Interviewer: The target is a bacterial GNAT family acetyltransferase: MGVRQASLEDCEAVVALWESCALTRPWNDAESDFKQAVVGKTSDVLILEGNEQMVASAMVGFDGHRGWVYYLAVEPSRQKGGLGRQIMSAAEEYLREQGAAKIQLMVRSENSSACAFYKSLGYEQQPVLTFGRRLEP

The starting minibinder is: QYAFLRGMSDEQLQRARFNVIQAYEERSEYFAEHGDTEGLERYRARFERLMAAIQAAFEENARARALQ

Structure prediction before any mutation:
């Protein structure tokens, strides 16, 4: 069981895992997100493999201020085996190497299982609001 | 190509299939609203490949049970 950095050839399989875990939204281009993360200088997509099979993935990026994690996906048959902890540990190491002093992520307010998961890893809910605006071409 | 489907139970495959269909329906509507015909065709082709792989995983589970 080990973590590797994705290559562009992993795109279809990784996006399929994200979709299978209900992590994609119609207004986000997951293929574009994957490709930009893989080719970026301070970003990546991490893949956890067991027996030559992908079992988890996460998109990571350092924007110069914060490390961010997106698209944390664990293959459903293995979600109780600590694979989320393993790939988050790799994400933290990657972002530490990029110079991030803090990692941020967002969880939908109704996703109590994800909240419990991150709390079990020592993450804290931050006392902030996030605001967004769509930028049209 | 979709090796992560191996080892999923039928119940897990059903959930994955539901999620994939939901993503396809929502994304297709988004493409249609924005007039992106090429994006829709590319996405449909990928969806069909993934759906075929999910079906094959169901069939593999059934075959494994029949051989035991």
């Amino acid at each position: 069981m080990g973590v590797r950095q994705a290559s562009l050839e992993d795109c279809e399989a990784v996006v399929a895992l994200w979709e299978s875990c209900a992590l994609t939204r119609p207004w986000n281009d997951a293929e574009s997100d994957f490709k930009q993360a893989v080719v970026g200088k301070t970003s990546d997509v991490l893949i956890l493999e067991g027996n030559e099979q992908m079992v988890a993935s996460a998109m990571v990026g350092f924007d110069g201020h914060r490390g961010w994690v997106y698209y944390l996906a664990v293959e459903p048959s293995r979600q109780k085996g600590g694979l989320g902890r393993q790939i988050m540990s790799a994400a933290e190491e990657y972002l530490r190497e990029q110079g991030a002093a803090k990692i941020q992520l967002m969880v939908r307010s109704e996703n109590s299982s994800a909240c419990a998961f991150y709390k079990s890893l020592g993450y804290e809910q931050q006392p902030v609001l996030t605001f967004g605006r769509r930028l049209e071409p | 190509q979709y090796a992560f489907l191996r080892g999923m139970s039928d119940e897990q495959l059903q959930r994955a299939r539901f999620n994939v269909i939901q993503a396809y329906e929502e994304r297709s509507e988004y493409f249609a609203e924005h007039g992106d015909t090429e994006g829709l065709e590319r996405y449909r082709a990928r969806f069909e490949r993934l759906m075929a792989a999910i079906q094959a995983a169901f069939e593999e589970n059934a075959r494994a049970r029949a051989l035991q």

Designer: All structures and binding changes here are computed predictions, unconfirmed by measurement.

Interviewer: Binder Gln12, in the first helix, rests against target loop residues Pro76 and Ser77. What happens to binding with Gln12Gly?

Designer: It is predicted to improve, so this becomes the working design. Glycine only grazes that loop, but binder Met8 reaches target Ser77, and binder Phe4 gains target Ser20 and Glu75. Removing the side chain may let its neighbours settle closer.

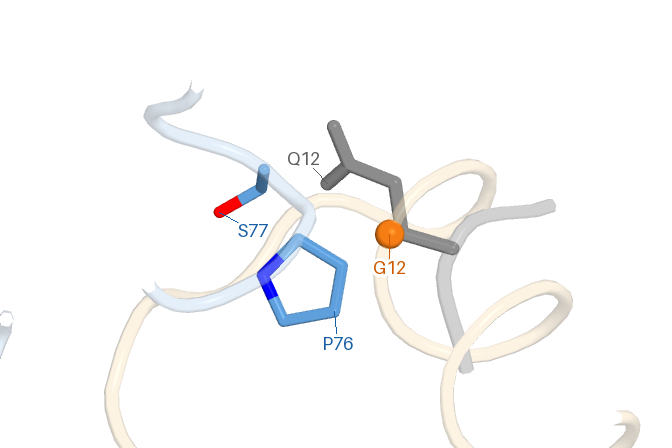
Gln12Gly beside target Pro76 and Ser77, with the old side chain gray, the new orange and target residues blue. Here and below, any dashes link polar atoms that lie close in one sampled model; some don't hold up in repeat predictions, and the text doesn't count them.

Interviewer: Binder Arg44, in the second helix, has no lasting target contact. I need something at least as good as the working design. Does Arg44Lys clear that bar?

Designer: Yes, it matches it in the predictions. Lysine keeps the charge and likewise stays off the target, probably explaining the tie. Arg44 stays.

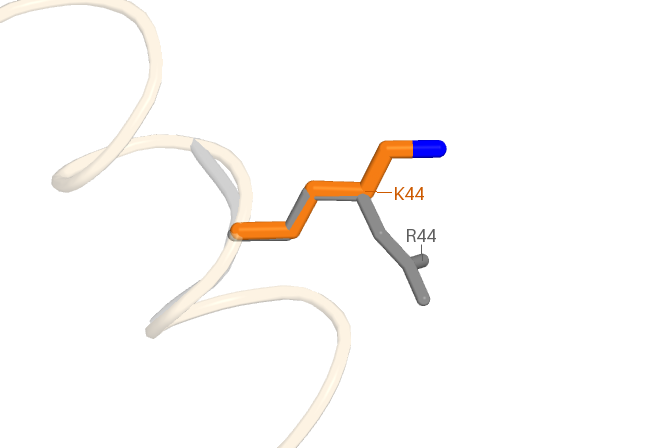
Arg44Lys, with no target residue near enough to show.

Interviewer: Binder Tyr2, in the opening loop, hydrogen-bonds to target Glu12 and lies against it and target Ala16. Does Tyr2Asn gain or lose affinity?

Designer: It loses a great deal of predicted affinity. Asparagine merely brushes target Ala13 and Ala16, apparently too short to replace the ring's packing or its hydrogen bond.

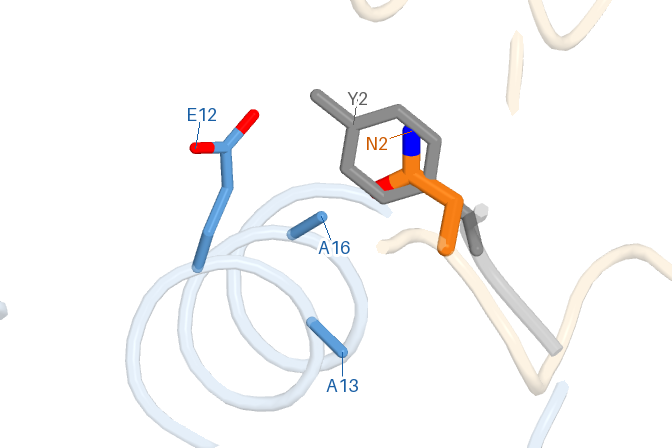
Tyr2Asn beside target Glu12, Ala13 and Ala16.

Interviewer: Binder Val20, in the first helix, sits against target Glu19 and Ser20. What happens with Val20Leu?

Designer: Predicted binding is roughly unchanged, so Val20 stays. Leucine covers the same residues, suggesting room for a slightly larger nonpolar group.

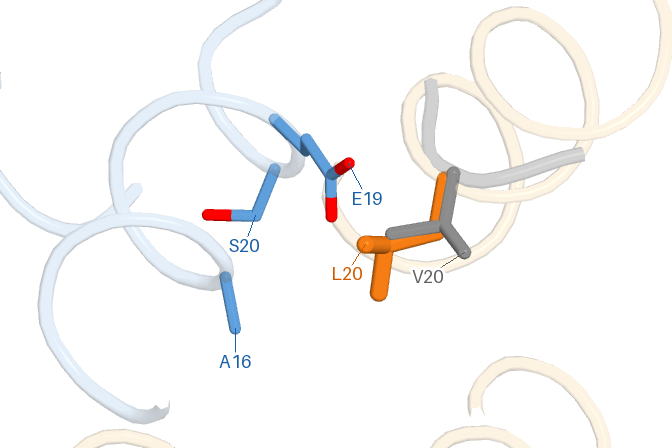
Val20Leu beside target Ala16, Glu19 and Ser20.

Interviewer: Binder Phe4, in the opening loop, nestles among target Ala16, Leu17, Ser20, Met54 and Glu75. Is Phe4Met at least as good as the working design?

Designer: Yes, it is a predicted match, though Phe4 stays. Methionine retains target Ala16, Leu17 and Met54, so a long, flexible hydrophobic chain seems able to replace the ring.

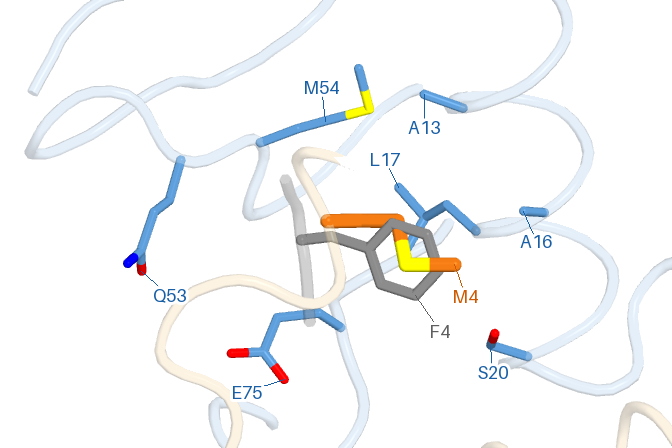
Phe4Met among target Ala16, Leu17, Ser20, Met54 and Glu75.

Interviewer: Back at binder Val20, against target Glu19 and Ser20, does Val20Lys gain or lose affinity?

Designer: It is predicted to lose heavily, and the binder cannot be placed reliably. Despite the nearby glutamate, burying a long charged chain may cost too much.

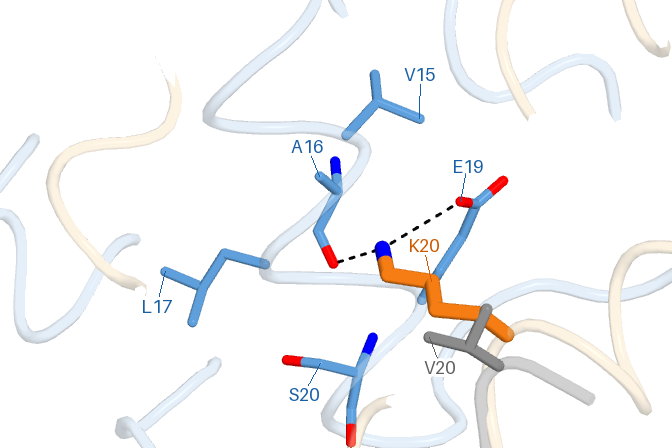
Val20Lys near target Ala16, Glu19 and Ser20.

Interviewer: Binder Asn19, in the first helix, hydrogen-bonds to the backbone of target Ser20 and touches target Ala22. What happens with Asn19Ile?

Designer: Predicted binding gets much weaker, with no dependable bound arrangement. Isoleucine's side chain cannot hydrogen-bond, so it may leave that backbone group without a partner.

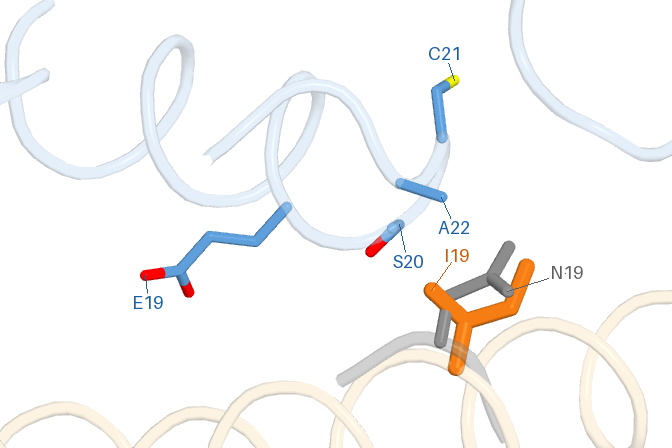
Asn19Ile near target Ser20, Cys21 and Ala22.

Interviewer: Binder Phe4 covers the patch around target Ala16, Leu17 and Met54. Does Phe4Val at least equal the working design?

Designer: No, it falls far short in the predictions. Valine reaches only target Leu17. Being hydrophobic is apparently insufficient without the length to span the patch.

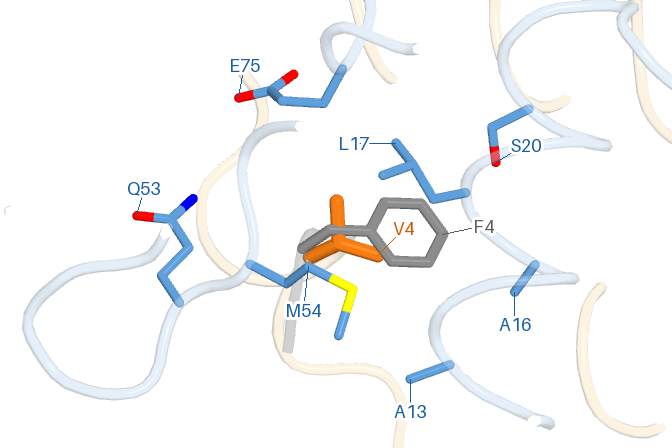
Phe4Val among target Ala16, Leu17 and Met54.

Interviewer: Binder Tyr2 has its hydrogen bond to target Glu12. Does Tyr2Asp gain or lose affinity?

Designer: Computed affinity drops sharply. Aspartate puts a negative charge beside that glutamate, probably adding repulsion to the loss of the ring.

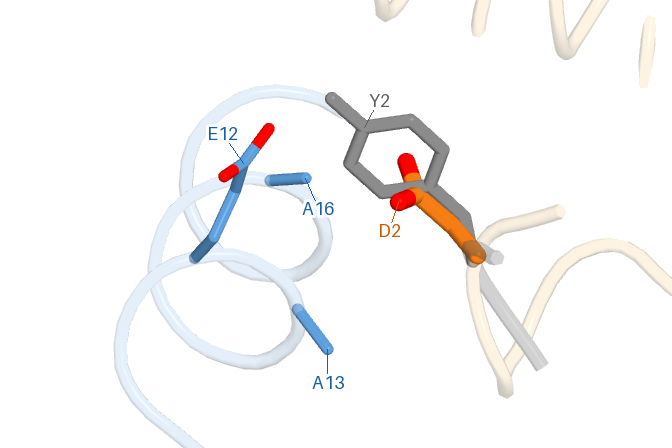
Tyr2Asp beside target Glu12, Ala13 and Ala16.

Interviewer: Binder Ala23, in the first helix, just grazes target Thr24. What happens with Ala23Tyr?

Designer: Little changes in predicted binding, so Ala23 stays. Tyrosine lies against target Glu19, Thr24 and Arg25, while binder Phe4 loses target Glu75. The contacts don't clearly explain why the added packing brings no benefit.

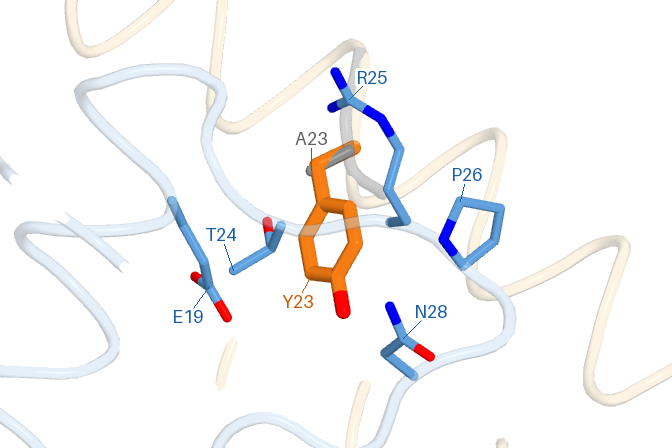
Ala23Tyr beside target Glu19, Thr24 and Arg25.

Interviewer: Binder Phe31, in the first helix, makes no consistent target contact. Does Phe31Leu clear the working design's bar?

Designer: Yes, it is predicted to surpass it, and joins Gln12Gly in the working design. Leucine also stays off the target, but binder Tyr2 gains target Ala13, binder Ala23 meets target Glu19, and binder Arg27 hydrogen-bonds to target Pro26's backbone. The effect is presumably indirect, perhaps through how the helices sit.

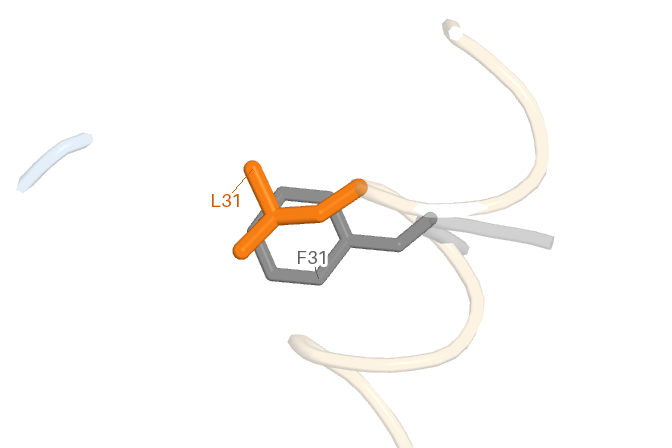
Phe31Leu, with no target residue near enough to show.

Interviewer: Binder Arg46, in the second helix, touches target Glu12 and forms a salt bridge with target Glu31. Does Arg46His gain or lose affinity?

Designer: It loses predicted affinity. Histidine hydrogen-bonds to target Glu19 instead, but being shorter and mostly neutral, it probably cannot make up for the salt bridge.

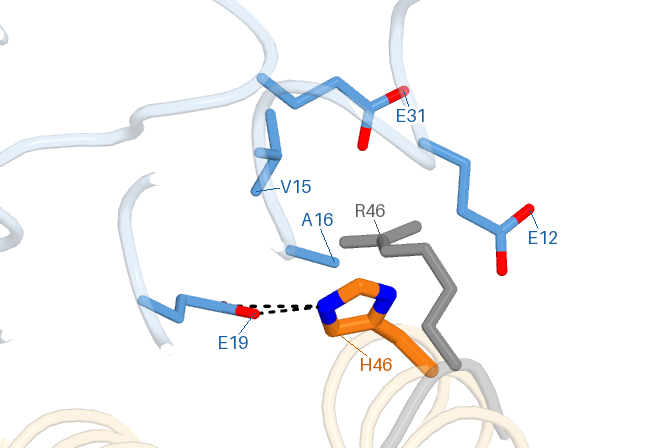
Arg46His near target Glu12, Glu19 and Glu31.

Interviewer: Binder Phe4 still contacts target Leu17, Met54 and Glu75, among others. What happens with Phe4Lys?

Designer: Modelled binding gets far weaker, and no trustworthy placement emerges. The largely nonpolar patch probably accommodates a charge poorly, even with a glutamate nearby.

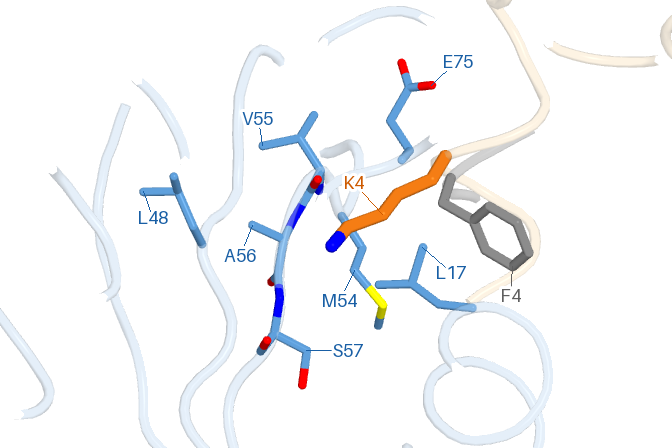
Phe4Lys overlaid on the working design's pose, near target Leu17, Met54 and Glu75.

Interviewer: The binder's own Ala16, in the first helix, touches target Ser20. Is Ala16His at least as good as the working design?

Designer: No, it is predicted to fall short. Histidine hydrogen-bonds to target Ser20 and Glu75, but binder Phe4, Met8 and Val20 lose target Glu75, Pro76 and Glu19, respectively. Its bulk may disturb more than its bonds repay.

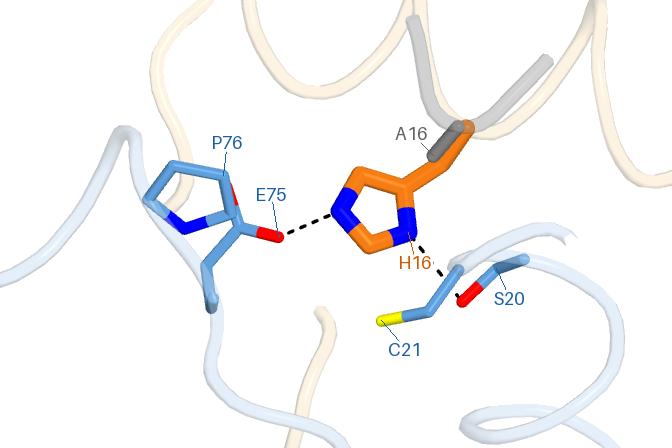
Ala16His beside target Ser20, Glu75 and Pro76.

Interviewer: Binder Ala3, in the opening loop, skims target Glu52, Gln53 and Met54. Does Ala3Ser gain or lose affinity?

Designer: It gains predicted affinity and enters the working design. Serine rests on target Gln53, hydrogen-bonds to it through its own backbone, and also bonds to target Met54's backbone. Binder Arg6 gains a hydrogen bond to target Asn51's backbone. Fastening the loop to this strand seems to outweigh binder Phe4 losing target Met54.

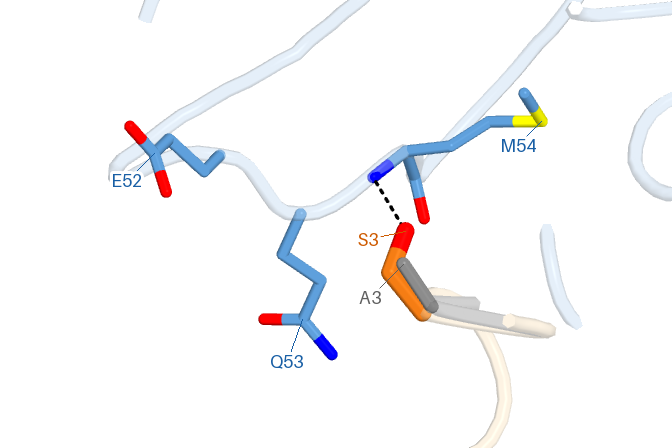
Ala3Ser beside target Glu52, Gln53 and Met54.

Interviewer: Binder Phe4 now lies against target Ala16, Leu17, Ser20 and Glu75. What happens with Phe4Glu?

Designer: Predicted binding weakens greatly, leaving the bound position uncertain. A carboxylate probably suits neither the nonpolar surface nor the neighbouring target Glu75.

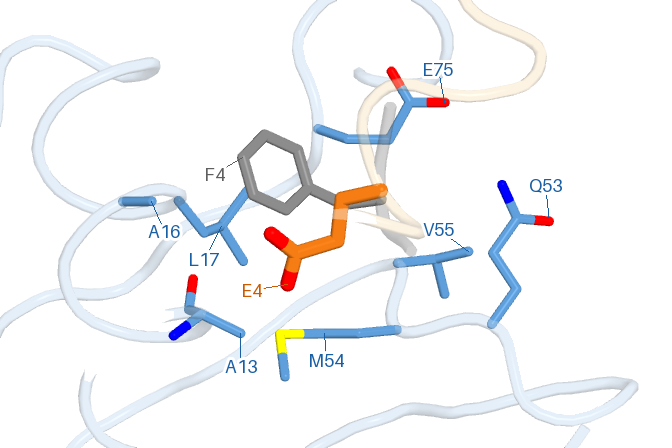
Phe4Glu overlaid on the working design's pose, near target Ala16, Leu17 and Glu75.

Interviewer: Which design ranks best overall?

Designer: The one carrying Ala3Ser, Gln12Gly and Phe31Leu. It is predicted to bind far better than the start, with a confidently modelled interface: QYSFLRGMSDEGLQRARFNVIQAYEERSEYLAEHGDTEGLERYRARFERLMAAIQAAFEENARARALQ

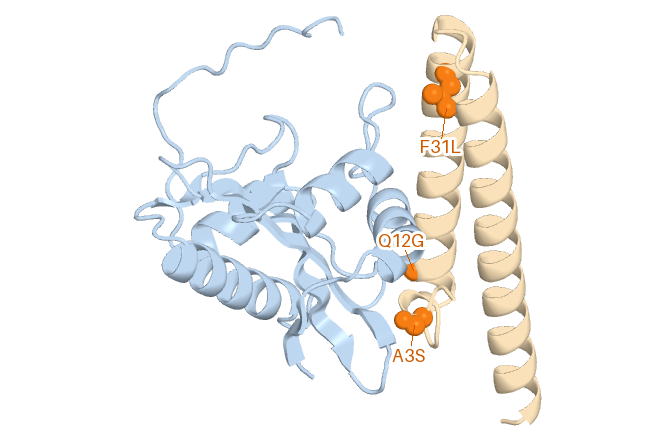
The final complex, with the target pale blue, the binder pale orange and side chains that differ from the start as orange spheres.

Interviewer: What does this target want from a binder?

Designer: The predictions favor an opening loop with tyrosine at 2 to reach target Glu12, serine at 3 to hydrogen-bond with the target strand, and a large hydrophobe at 4, phenylalanine or methionine, over target Ala16 and Leu17.

In the binder's first helix, they favor small residues at 12 and 16, asparagine at 19 for target Ser20's backbone, valine or leucine at 20, and leucine over phenylalanine at 31, outside the interface. In the second, arginine at 46 suits the acidic surface. Binder Arg27 and Tyr30 also meet target Pro26, while binder Tyr43 and Arg49 pair with target Glu19 and Glu12, though no variant tests them.

The predictions argue against short polar residues at binder position 2, valine or a charge at 4, histidine at 16 or 46, isoleucine at 19 and lysine at 20. Extra contacts alone, as with tyrosine at 23, need not improve predicted binding.